# Shaping a minibinder for a Bacteroidota general stress protein

The target is a general stress protein from Bacteroidota.

Target sequence: MQDPRHDEDGHIQNLTGAEALEKLKDLADGICMFTTFTDSRPAPSRPMALQGVDDDGMLYFFSAASSNKNHELAADPAVQLFFCNQGASEYLSLYGTTTISRDREKIEEYWNPFVKTWFQGGKDDPDLTVIRVQPENCRYWDTKNNQAVSWIKIAASLVTGKTMDDGVEGELKV

Starting minibinder sequence: MTLKEQLEKLTEMTKKRYPSLSDEEARDMAVALLRYYYEDHPDKPATPEEFERLLDLADQIEF

Here is the predicted structure of the unmutated complex.
């Protein structure tokens, strides 16, 4: 018998472990609104490109050390991310904590032409930093849509594949 | 327009927008932009108008 306390939301999709990681990798892709916590109202927020999600569920972004967001995160490392995939009617609201570094392995792993257009010193640009986001609490929305699942498989065959999933509402515990 | 033709055209447009990129870098960027497009539009082949919008979006991404 299932633990009744895990069934509080009416949908039984409070994912943990490998299932949560798989769902996170499916929903966290592309561009998000990256919101920092300051005293400002409205809260500062900007579009940022996710570089990847690792096997520990950490999310990675490149960011300028000189940017307002890096200063804001130095004062308060909490972040709220919103991912929206309107083509699949999928949404992710992710609360997390950040660590800012110049991690050479992650720079090498995620380096791409978008980053080069912004950091003319390349991988050694002194303004280049890596933001690692540890998810703390996630909520997602998706729809059961067999056509969306099929199209994601086709798109993965164009490039090295990453993630996919199905339609349910629930919380992710990574 | 086939997926190969979409990639070739978007690569050309990317090189024009970002002339410091090598041919390979422009192609890799075009691949990433098309992946992003198809995440939101799985059944709608991209057109040159959408290529311009993708490049405009890329200009808006903050680092």

Every complex described here is a computer model, and every binding outcome is a prediction drawn from such models rather than a measurement.

## The binder's second helix and its flanking loops

What happens when the starting design takes the changes M29D/P42V? The variant is predicted to bind worse, and the starting design remains the running best. Binder M29, in the second helix, originally rests against target F114, while binder P42 sits in a loop with no lasting target contact.

The variant cannot be placed reliably on the target, so its new contacts are unknown. A charged aspartate is plausibly a poor substitute for methionine beside an aromatic ring, but this pair alone cannot assign the blame.

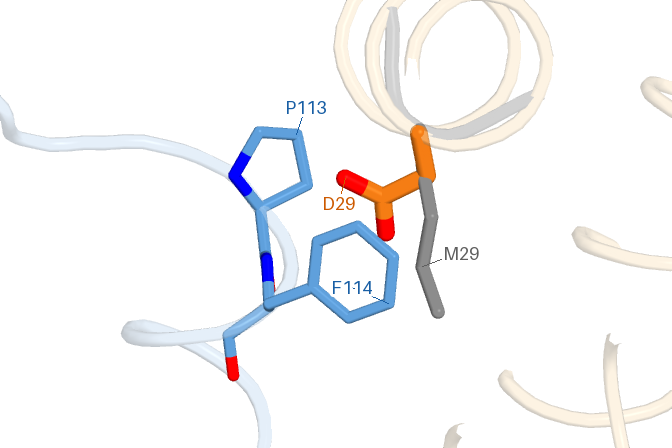
M29D is shown near target P113 and F114, with the variant laid onto the earlier design's pose, the old side chain in gray, the new one in orange and target residues in blue. These views use one predicted model apiece and draw its polar contacts as dashes; the text goes by what most predictions agree on, which may be fewer bonds.

How does the second helix respond to trading a ring for a small polar group in Y36S? Predicted binding is about the same, and the change is not kept. Binder Y36 lies against target G30 and I31, whereas serine finds no steady partner. Elsewhere, binder L57 loses its contact with target I31, and binder L21 gains one with target K116. The tyrosine's packing appears dispensable in this setting.

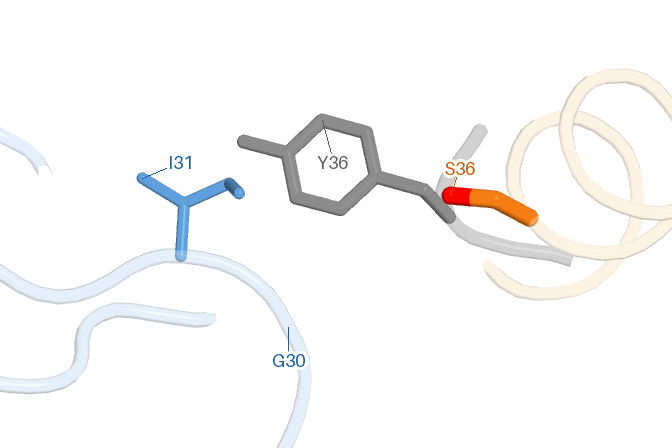
Y36S is shown beside target G30 and I31.

What if two loop residues change together, as in L21S/F63M? Predicted binding is weaker, so the running best stands. Before the changes, binder L21 touches target P113 and T117. Binder F63, at the end of the chain, nestles among target F62, F114, V115, W118 and F119, and its backbone hydrogen-bonds to target K69.

No dependable arrangement emerges for the variant. Serine gives up leucine's hydrophobic bulk and methionine gives up an aromatic ring, and either loss could matter.

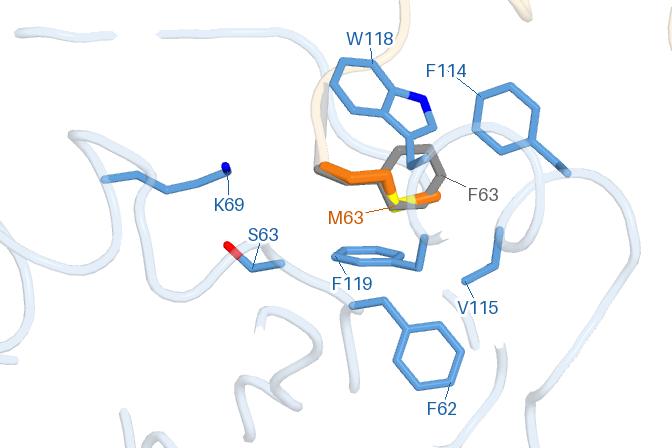
F63M is shown among target F62, K69, F114, V115, W118 and F119.

Does L3I/P42V, which alters the first helix and the loop after the second, make a difference? This variant is predicted to bind about as well as the running best and is set aside. Neither binder position holds a steady target contact before or after. Since P42V is tolerated here, M29D becomes the likelier cause of the weaker prediction for M29D/P42V.

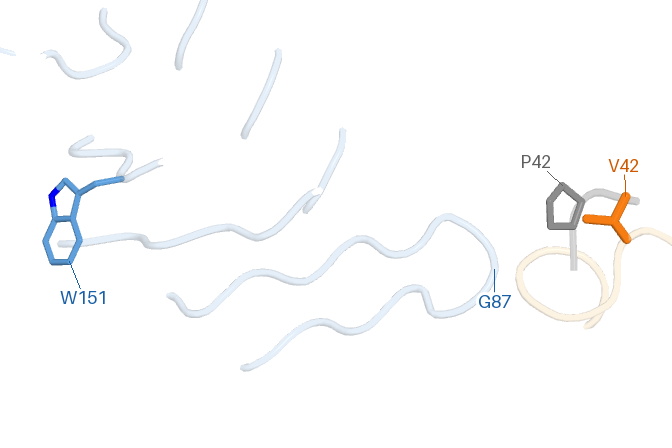
P42V is shown with target G87 and W151.

## Around target I31 and D29

What does shortening a side chain in the binder's tail with I61V do? It leaves predicted binding essentially unchanged, and isoleucine stays. Binder I61 sits against target strand residues I31, M48 and A49. Valine keeps these partners and also touches target F114, while binder D40 picks up a hydrogen bond to target N85. Both side chains are hydrophobic and branch close to the backbone, which may be why one can stand in for the other.

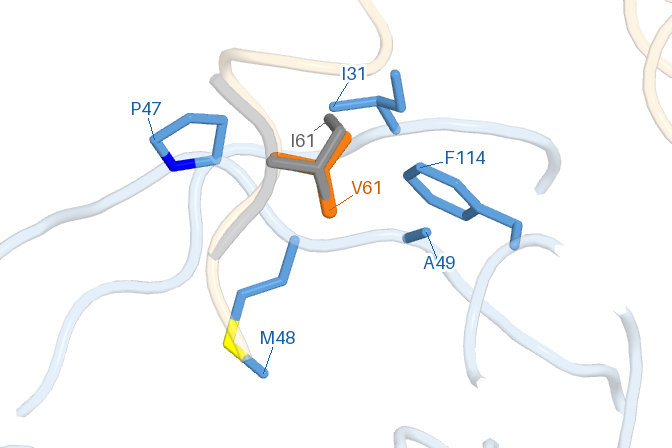
I61V is shown with target I31, P47, M48, A49 and F114.

How does E39M, near the end of the second helix, fare? The variant is predicted to bind better and becomes the running best. Binder E39 places a negative charge close to target D29, which is also negative. Methionine is uncharged and lies against that same aspartate.

Binder R35 also forms a salt bridge with target D29, and binder D40 gains a hydrogen bond to the backbone of target G87. A reasonable reading is that the change replaces repulsion with packing and makes it easier for the target's acid to pair with the arginine.

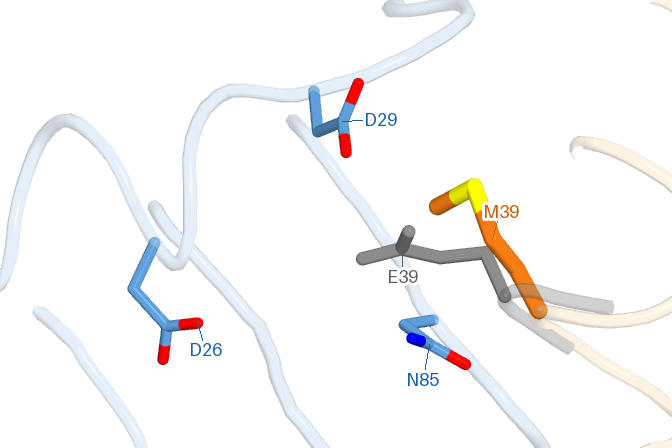
E39M is shown near target D26, D29 and N85.

With M39 in place, what comes of moving a side-chain branch through I61L? Predicted binding holds about level, and the change is not carried forward. In the running best, binder I61 touches target I31, M48, A49 and F114, but leucine retains only I31. The contacts do not explain why this loss costs so little, though leucine does preserve the size and hydrophobic character of isoleucine.

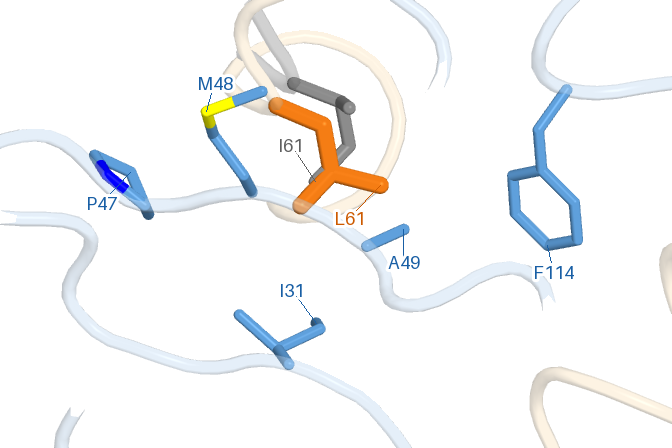
I61L is shown with target I31, P47, M48, A49 and F114.

## Beside target P113

What follows when E25G removes a side chain early in the second helix? The variant is predicted to bind worse, so glutamate stays. Binder E25 leans on target P113 and K116 and forms a salt bridge with the lysine, whereas glycine only grazes P113.

Other contacts disappear too: binder M29 with target P113, binder F63 with target V115, and the salt bridge from binder R35 to target D29. Losing the charge pair with K116 probably contributes, and glycine's tendency to loosen helices may account for the more distant effects.

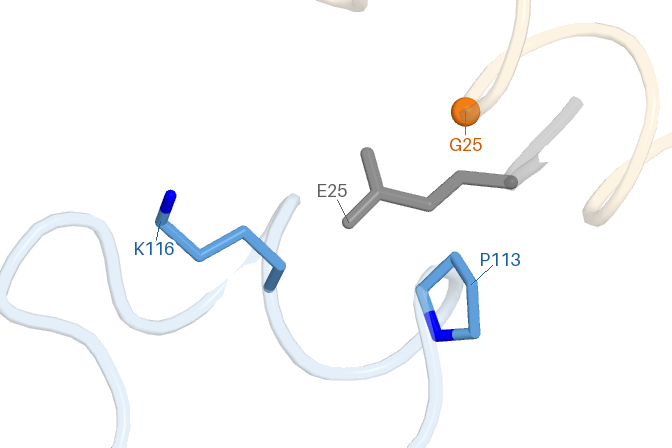
E25G is shown beside target P113 and K116.

Where does the conservative pair L3I/D28E lead? Predicted binding is stronger, and both changes enter the running best. Binder position 3 has no steady target contact with either side chain. In the second helix, binder D28 only brushes target P113, while the longer glutamate settles against it.

The extra methylene group seems to supply useful reach without altering the charge. D28E is therefore the likelier contributor, especially as L3I/P42V makes no clear difference, although D28E is not tested alone.

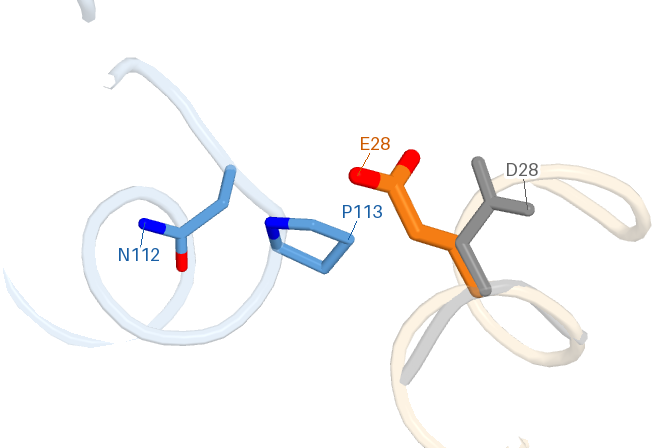
D28E is shown next to target N112 and P113.

## The polar edge and the hydrophobic patch

What is the effect of M39D, which puts a short acidic side chain late in the second helix? It weakens predicted binding, and methionine is retained. The packing of binder M39 against target D29 gives way to a close approach between negative charges. Both aspartate and glutamate now rank below methionine here, consistent with repulsion from the target's acid.

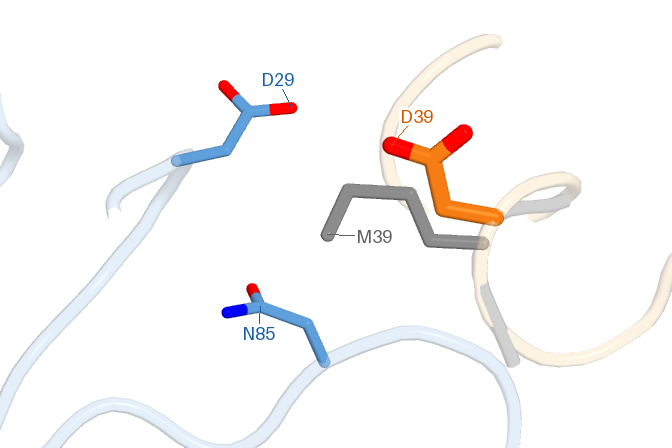
M39D is shown with target D29 and N85.

How do the aromatic side chains of L21W/L33Y affect the design? This variant is predicted to bind far worse, and neither change is kept. In the running best, binder loop residue L21 meets target P113 and T117, and binder L33 in the second helix meets target F114.

Modeling gives no trustworthy placement for the variant. The larger rings might crowd the interface or disturb the binder's own fold, but the effects of the two changes cannot be separated.

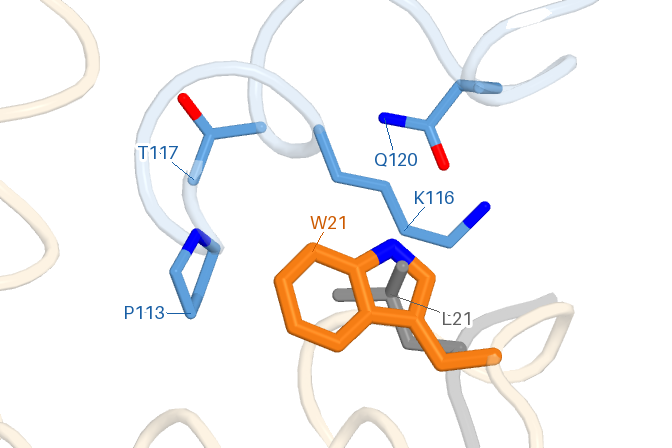
L21W is shown with target P113, K116, T117 and Q120.

What does F63M do on its own? Predicted binding is much the same, and the running best keeps phenylalanine. Methionine occupies the same cluster of target F62, F114, V115, W118 and F119, and the backbone hydrogen bond to target K69 survives. Binder E62 gains a salt bridge with target R46, while binder A32 and L33 lose touch with target F114 and binder D40 loses its bond to the backbone of target G87.

A flexible hydrophobic side chain can apparently replace the ring. This points toward L21S as the main liability in L21S/F63M, although that pair is tested on a different background.

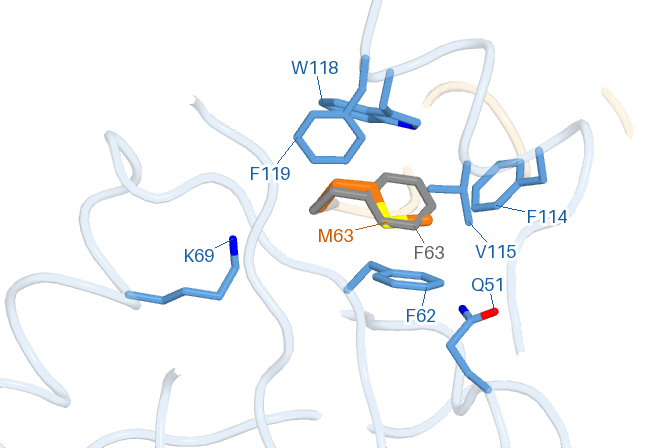
F63M is shown with target Q51, F62, K69, F114, V115, W118 and F119.

And what of a polar ring at binder position 39, through M39H? The variant is predicted to bind worse, leaving methionine in place. Histidine touches target N85 and hydrogen-bonds to it, but gives up methionine's contact with target D29.

Avoiding a negative charge thus seems to be only part of what this position needs. Across glutamate, aspartate, histidine and methionine, the predictions favor the flexible, nonpolar option, even over one that adds a hydrogen bond.

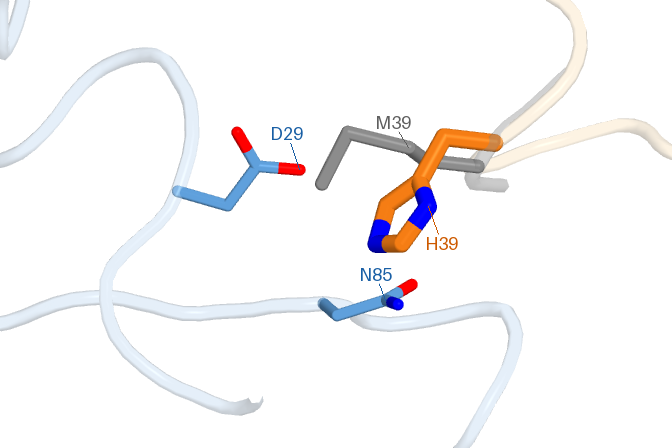
M39H is shown with target D29 and N85.

How does the tail respond to I61Y? Predicted binding is weaker, and the change is dropped. Binder I61 contacts target I31, M48, A49 and F114, while tyrosine keeps only I31 and F114. Binder L57 also parts from target I31. Around target G87, binder M39 gains a backbone-to-backbone hydrogen bond and binder P42 makes contact, but binder D40 loses its hydrogen bond.

Leucine also gives up target M48 and A49 with no clear penalty, so that loss is not a sufficient explanation. More likely, tyrosine's bulk or polar hydroxyl fits poorly in a site that accepts smaller aliphatic side chains.

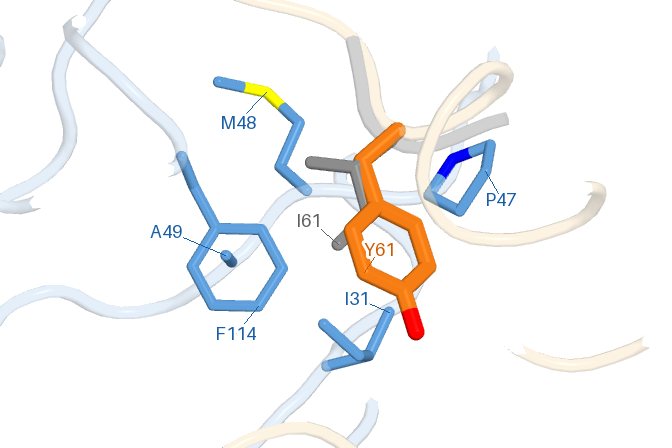
I61Y is shown with target I31, P47, M48, A49 and F114.

## Along the second helix

What happens when D40Q exchanges an acid for a longer, neutral amide? The variant is predicted to bind far better and takes over as the running best. Binder D40 hydrogen-bonds to the backbone of target Q86 and G87. Glutamine bonds to the backbone of target C84 and Q86, while its own backbone bonds to that of G87. Binder P42 also comes to rest against target G87.

An amide can both donate and accept hydrogen bonds, whereas a charged aspartate side chain can only accept them. That versatility, together with the added length, probably makes glutamine a closer match for this stretch of target backbone.

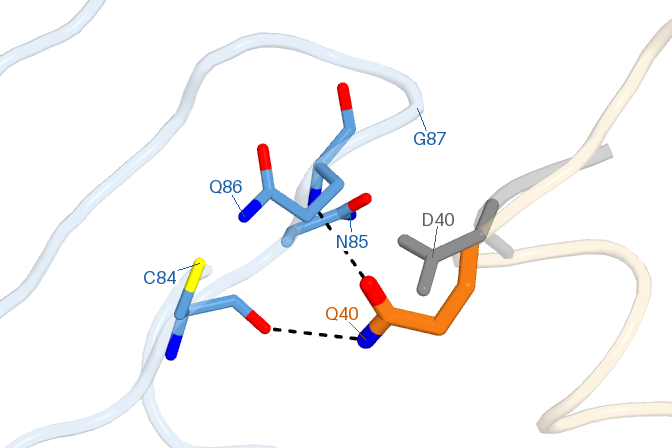
D40Q is shown beside target C84, N85, Q86 and G87.

Does the smaller side chain of L33V matter in the middle of the helix? Predicted binding is weaker, so leucine stays. Binder L33 reaches target F114, but valine makes no lasting target contact. Binder A32 also loses target F114 and binder M29 loses target P113, although binder I61 gains contacts with target P47 and F114. Valine is shorter and less suited to helices than leucine, so it may unsettle this whole face of the helix.

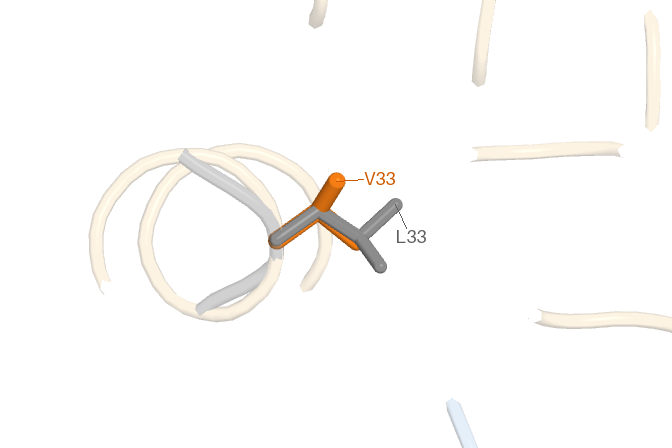
L33V is shown with the old binder laid onto the new pose.

What does reversing a charge early in the second helix with E24K bring? Predicted binding stays about where it is, and the change is not adopted. Neither glutamate nor lysine at binder position 24 engages the target steadily, which probably explains the indifference. Its neighbor, binder E25, forms a salt bridge with the target, a reminder that adjacent helix residues point in different directions.

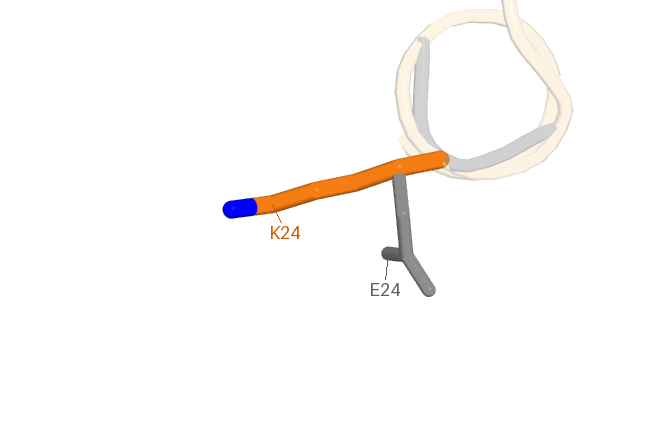
E24K is shown with the old binder laid onto the new pose.

## The interface as a whole

The best design in the series carries L3I/D28E/E39M/D40Q. It is predicted to bind far better than the starting design, and its interface is modeled with confidence.

Final minibinder sequence: MTIKEQLEKLTEMTKKRYPSLSDEEAREMAVALLRYYYMQHPDKPATPEEFERLLDLADQIEF

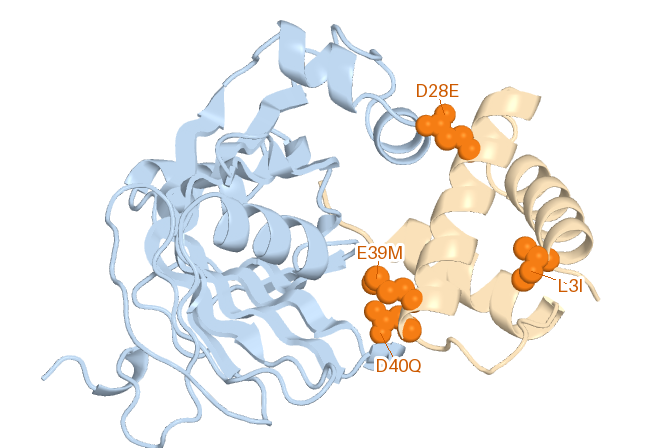
The whole final complex is shown with the target in pale blue, the binder in pale orange and the side chains that differ from the start as orange spheres.

What, then, does this target want from a binder? The predictions favor hydrophobic cover for target F114 and its surroundings, supplied by binder M29, A32, L33, A58 and F63, with binder Y18 and L21 against target T117. Binder position 33 does better with leucine than valine, and position 63 accepts phenylalanine or methionine. Facing target I31, binder position 61 suits a modest aliphatic side chain: isoleucine, valine or leucine.

Around that patch, the predictions favor glutamate at binder position 25 to pair with target K116, and probably glutamate at binder position 28 to reach target P113. Near target D29, they favor methionine at binder position 39, alongside the salt bridge from binder R35. Glutamine at binder position 40, bonding to the backbone of target C84, Q86 and G87, brings the largest predicted gain from a single change.

On the binder, the predictions disfavor an acid or histidine at position 39, glycine at 25 and tyrosine at 61. With less certainty, because the evidence comes from paired changes, they also argue against aspartate at 29, serine at 21, and large aromatic rings at 21 and 33 together.